# Side-chain requirements of a minibinder for a Thermococci CRISPR-associated protein

The target is a CRISPR-associated protein from Thermococci: MRAYITMLGRSTWALVNTYYAVVMNGYRPDKIYIFLENTHEGKLPQTVEALKIISEAYGFSPKIYWEIIEEDNFLEADEKIGTLLKTLKENKYEIAMDITSGKKALVVGAAIHALPLEIEHLFYLSLQDIEHSNRPYMMIPLHVQRLKDFMEGRRWRKL

The starting design is a 64-residue minibinder: GLEEYKKELKQMRKDYVALMLVFDTINNDILTAEETARKTKKYTKEFLVIEKKLLAEYKKKLNQ

The predicted pose of the binder on its target:
Amino acid sequence: MRAYITMLGRSTWALVNTYYAVVMNGYRPDKIYIFLENTHEGKLPQTVEALKIISEAYGFSPKIYWEIIEEDNFLEADEKIGTLLKTLKENKYEIAMDITSGKKALVVGAAIHALPLEIEHLFYLSLQDIEHSNRPYMMIPLHVQRLKDFMEGRRWRKL
Amino acid sequence: GLEEYKKELKQMRKDYVALMLVFDTINNDILTAEETARKTKKYTKEFLVIEKKLLAEYKKKLNQ
């Protein structure tokens, strides 16, 4: 079973474009978990629909969950993300986390929990030209977008 | 080869259609089933024009 954890922030495109790149590169989750502050709740329905459209185009249908956090309540976010990661690990899920979108403090806190658990993937979509940051993935030339997996280099123990 | 490239073009078509529907969803609102069908047909037609050009260029290179 594969889980994908992502954060909905100011840019819906950051979330959606990263998910597309992740799916195109072969990570197809069974479950998606979206964390967001209440200030971004209005973007949630369209975000969920976009994730469904992308998933269906690749022949799968994930269950999509979300957790709404009060603005700037980093302790609540930290506790909920930590609990989710622990639960997923206990149930032997393969775990990928997207850190492209979301407030820096939330992203760093989430990564601090994820790294000791040795999650399988930590994805970041790099844009080389900021003027493309609000466009769909295909409208941004492929050579200016690069999907980074920070966990890829940390698996050399398989050698 | 040519058949492998045609498979790649089919996947690119699916990608194009999906991402254009995502663009409409994010910038406007969730599409109705009727709008989705209409837009799917529109975006498929647009990509087939591009696909024809890409395939012609690939066949030209194979004859070099």

All structures and binding outcomes described here are computational predictions, not measurements.

## The binder helix beside target A57, Y58 and M139

The first mutant, Q11R with K14L, is predicted to bind more strongly than the starting design. Both mutations lie on the binder's first helix. Where Q11 only grazes target Y58, R11 rests against the ring and hydrogen-bonds to the backbone of target A57. L14, like the lysine before it, hardly reaches A57. The long, hydrogen-donating arginine is thus the likelier contributor, although neither mutation is tested alone. Both are carried forward into the incumbent, the best design so far.

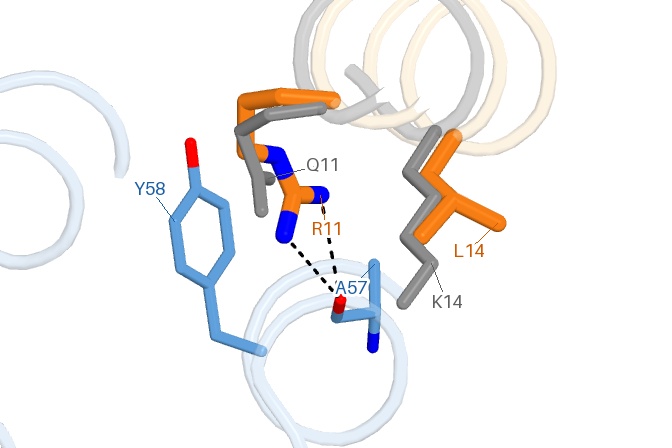
Q11R and K14L beside target A57 and Y58, with old side chains in gray, new ones in orange and target residues in blue. Only one of the repeated predictions is pictured each time, with dashes for its possible hydrogen bonds; the text follows the consensus of the predictions, so the two can differ.

Under M20I, predicted binding to the target is impaired. The binder's M20 brushes target M139, whereas the shorter, branched isoleucine finds no lasting partner. Binder T25 and N28 meanwhile gain backbone hydrogen bonds to target Q46, so the contacts do not readily explain the decline. M20 is retained.

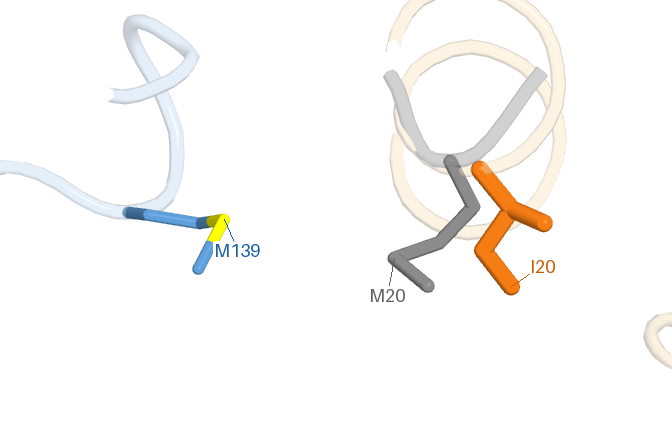
M20I beside target M139.

Following D15N, computed affinity decreases relative to the incumbent. The binder's D15 hydrogen-bonds to target Y20 and Y58; asparagine still lies against Y20 but loses these bonds. Since the side chains are similar in size, the charged carboxylate probably matters as the better acceptor for tyrosine hydroxyls. D15 stays.

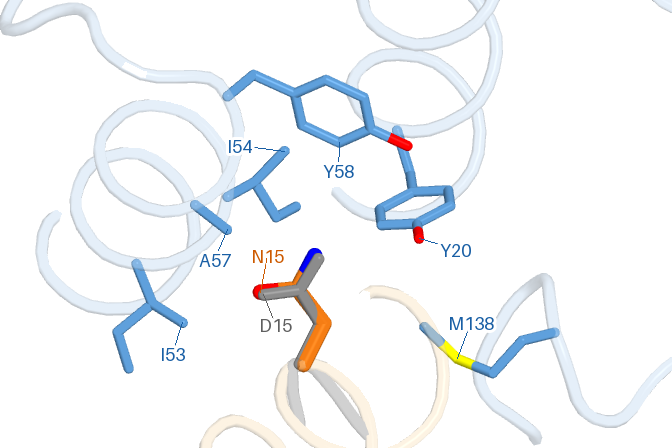
D15N near target Y20, Y58 and M138, with the old binder laid onto the new pose.

## The central turns of the binder helix

The T25N mutant underperforms the incumbent by a wide margin in the predictions. Binder T25 sits against target Q46 and E49, but with asparagine the binder cannot be placed reliably. Threonine's methyl group and branched shape may suit this surface better than an amide. The mutation is discarded.

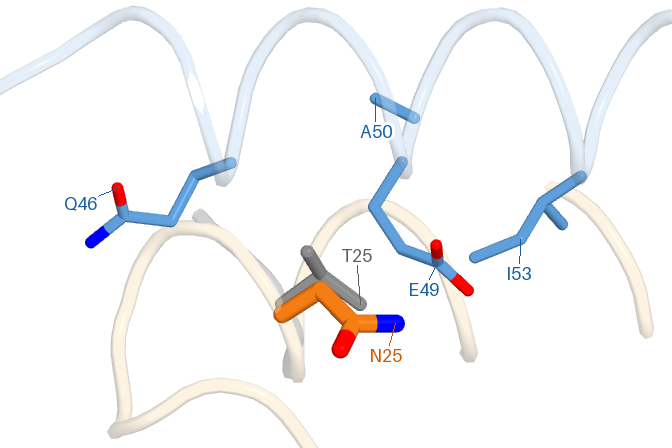
T25N, laid onto the earlier design's pose, near target Q46, E49, A50 and I53.

Against the incumbent, L14V with L21F is predicted to be far weaker. Beforehand, binder L14 only skims target A57, while L21 leans on target I53; afterwards, the arrangement of the complex is uncertain. Valine's lower helix propensity or phenylalanine's bulk could be responsible, and neither mutation is kept.

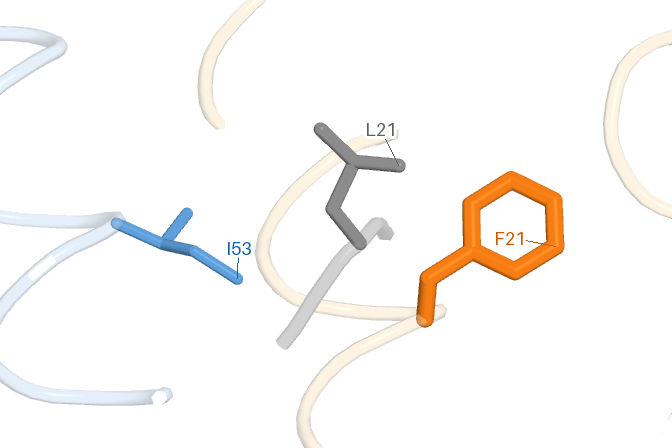
L21F beside target I53.

Modelled binding under F23R is greatly improved. The binder's F23 contacts target W13 and P136, whereas R23 in this mutant contacts only W13. A guanidinium group beside an indole ring can form a cation–π interaction and tolerates solvent better than a phenyl ring, which may explain a gain made without new partners. R23 joins the incumbent.

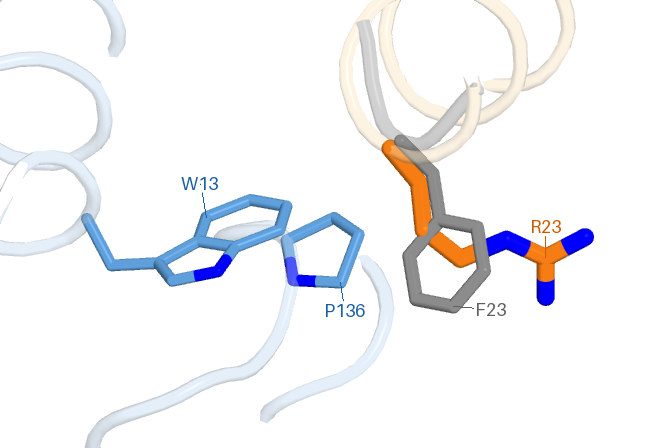
F23R beside target W13 and P136.

With the updated incumbent as reference, predicted affinity increases following L19S. Binder L19 lies against target Y20 and M138, and serine exchanges these for P136. Nearby, binder D15 gains a backbone hydrogen bond to target Y20, and binder M20 settles onto target M139. A smaller residue plausibly lets its neighbors approach the target more closely. S19 is carried forward.

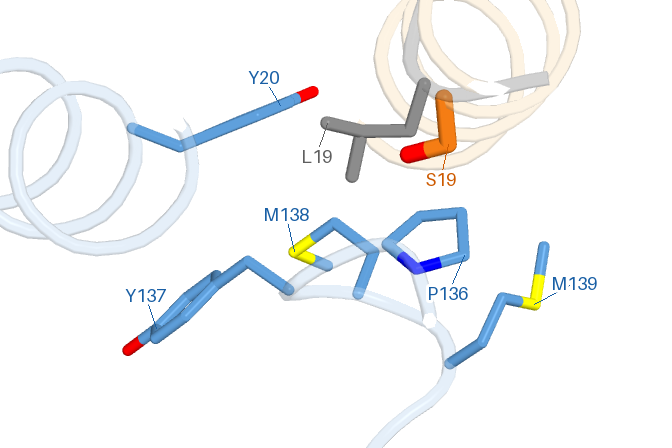
L19S among target Y20, P136, Y137, M138 and M139.

## The hydrophobic center and its flanks

R11I with N28T falls far short of the incumbent in computed binding. Isoleucine loses the arginine's hydrogen bond to the target A57 backbone and its contact with target Y58, while binder position 28 stays at the fringe of target Q46 with either residue. The loss of R11 is the more plausible cause, though the pairing leaves this unproven. Both mutations are dropped.

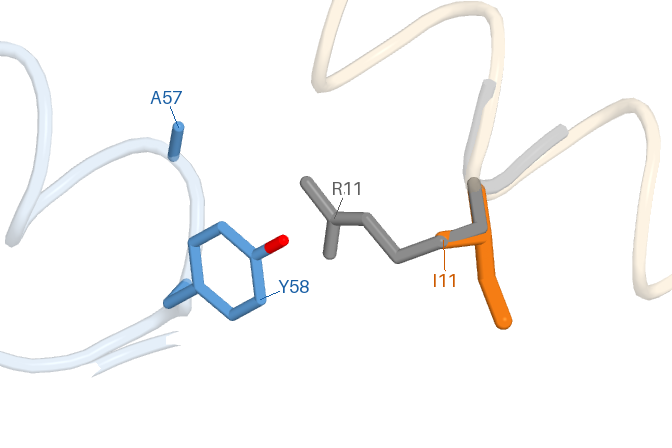
R11I beside target A57 and Y58.

Compared with the incumbent, I26G is expected to bind far more weakly. The binder's I26 nestles among target T12, W13, V16 and A50, and the glycine mutant has no dependable binding geometry. Removing the side chain probably empties a largely hydrophobic pocket and may also loosen the helix. I26 remains.

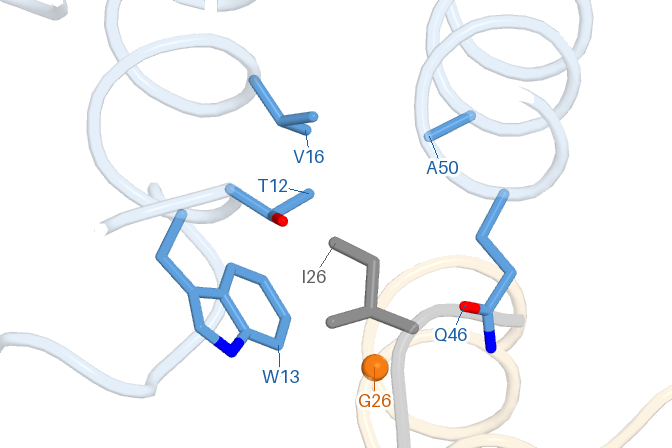
I26G, laid onto the earlier design's pose, among target T12, W13, V16 and A50.

Binding under L21V is predicted to be impaired. Valine still meets target I53, as leucine does, but binder I26 loses target A50, and binder I30 loses target Q46 and E49. The shorter side chain may preserve its own contact by shifting the helix at the expense of others. L21 is retained.

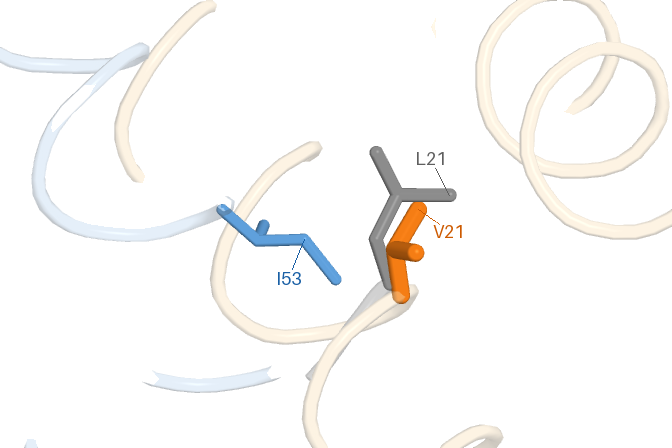
L21V beside target I53.

Following S19F, modelled affinity drops sharply from that of the incumbent. Phenylalanine keeps serine's contact with target P136 and adds M138 and M139. However, binder D15 loses its backbone hydrogen bond to target Y20, binder M20 leaves M139, and binder R23 loses the P136 contact it makes in the incumbent. As the leucine comparison also suggests, bulk here seems to hold neighboring residues away from the target. S19 stays.

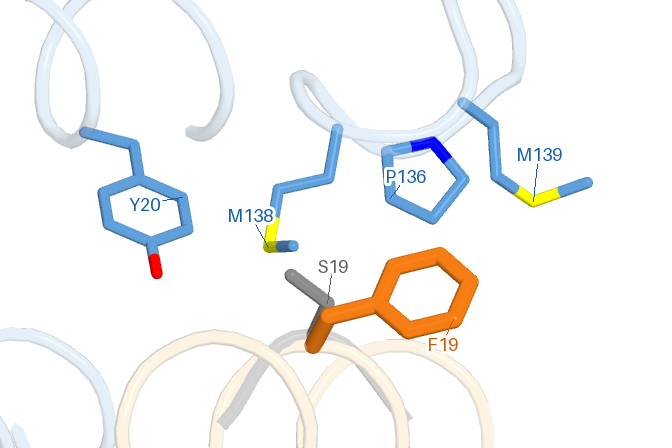
S19F among target Y20, P136, M138 and M139.

The mutant combining R11Y and V22F ranks far below the incumbent in predicted binding. Binder R11 normally engages target A57 and Y58, and binder V22 is enclosed by target W13, A50, I53 and I54. No trustworthy complex emerges for the mutant. Phenylalanine may overfill the valine's pocket, and tyrosine may fail to replace the arginine's hydrogen bond, but these effects cannot be separated. Neither mutation is adopted.

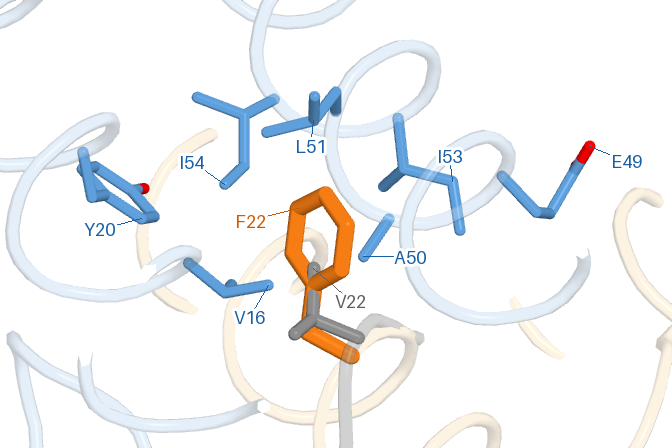
V22F, laid onto the earlier design's pose, near target V16, Y20, A50, I53 and I54.

## The target's aromatic residues and the rim of the site

L14M with R23H is computed to be weaker than the incumbent. Histidine keeps the arginine's partners, target W13 and P136, but is mostly uncharged at neutral pH. Methionine extends onto target A57 and Y58, where leucine only grazes A57, and binder R11 loses its hold on both. Either competition with R11 or the loss of charge beside W13 could account for the result. The incumbent is unchanged.

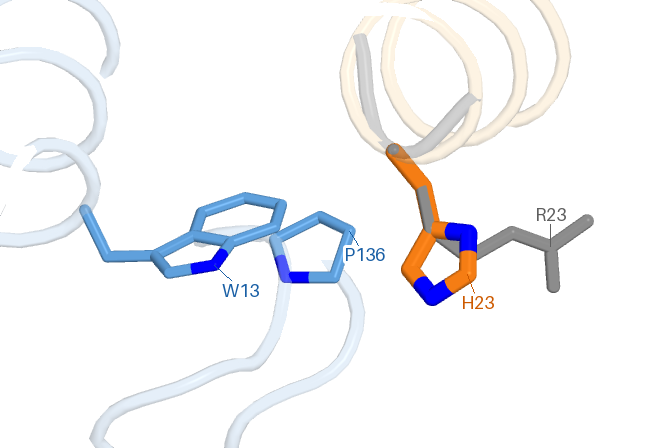
R23H beside target W13 and P136.

Under N27A, predicted binding is severely impaired. The binder's N27 makes only glancing contact with target W13, yet the alanine mutant cannot be positioned with confidence. The contacts do not explain so large an effect. N27 is kept.

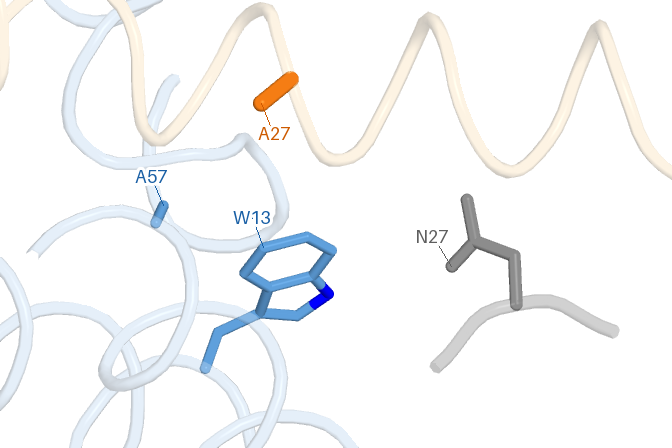
N27A, laid onto the earlier design's pose, with target W13 and A57.

Expected affinity following D15N with L21Y decreases greatly relative to the incumbent. Binder D15 ordinarily hydrogen-bonds to target Y20 and Y58 and touches M138, while binder L21 covers target I53. The mutant's placement is too uncertain to assign contacts. D15N is already unfavorable alone in an earlier background, and a large polar ring at position 21 may add to the cost. Both are set aside.

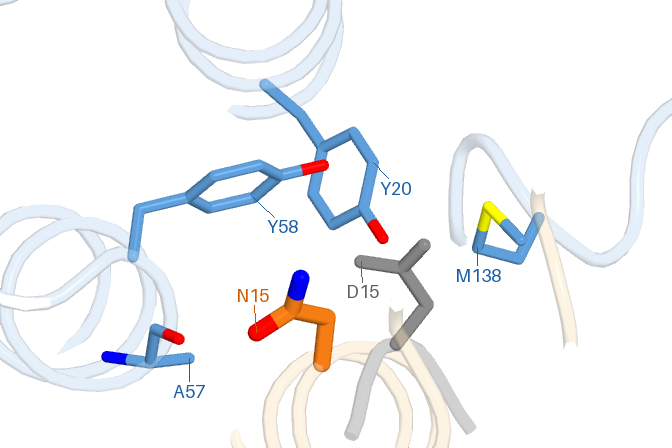
D15N near target Y20, A57, Y58 and M138.

The I30M mutant roughly matches the incumbent in predicted binding. From the loop after the binder's first helix, either side chain lies against target P45, Q46 and E49, although with methionine binder I26 loses target A50. This edge of the site appears to accept either hydrophobic shape. With no gain, I30 is retained.

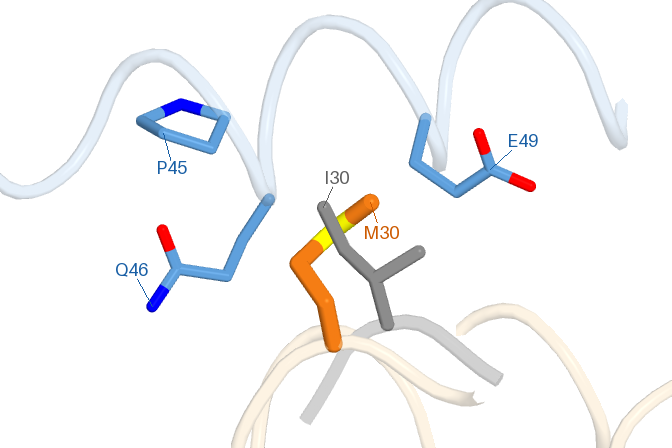
I30M beside target P45, Q46 and E49.

## The interface as a whole

The best design overall carries Q11R, K14L, L19S and F23R, and is predicted to bind far better than the start, through a confidently modelled interface.

Its sequence is: GLEEYKKELKRMRLDYVASMLVRDTINNDILTAEETARKTKKYTKEFLVIEKKLLAEYKKKLNQ

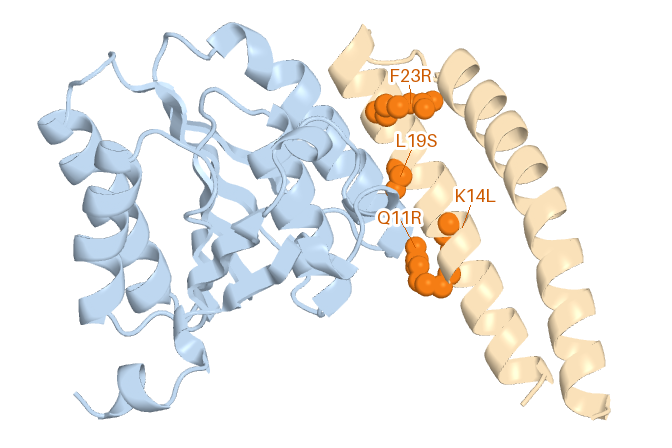
The whole final complex, with the target in pale blue, the binder in pale orange and side chains that differ from the start as orange spheres.

The predictions favor a binder helix with an aliphatic center: L21 against target I53, V22 among target W13, A50, I53 and I54, and I26 against target T12, W13, V16 and A50. Around it they favor specific polar residues, namely a carboxylate at position 15 for target Y20 and Y58, arginine at 23 for target W13, and threonine at 25 for target Q46 and E49. Arginine at 11, reaching target A57 and Y58, also appears useful, although the evidence comes only from paired mutations. Position 19 does best when small, and position 30 accepts isoleucine or methionine.

The same predictions argue against bulk at binder position 19, isoleucine at 20, valine at 21, asparagine at 15 or 25, glycine at 26 and alanine at 27. Aromatic residues at 21 and 22 are also suspect, though they are seen only alongside other mutations. On this surface, the favored side chain is one that fits while leaving its neighbors' contacts intact, even if a larger one would touch more of the target.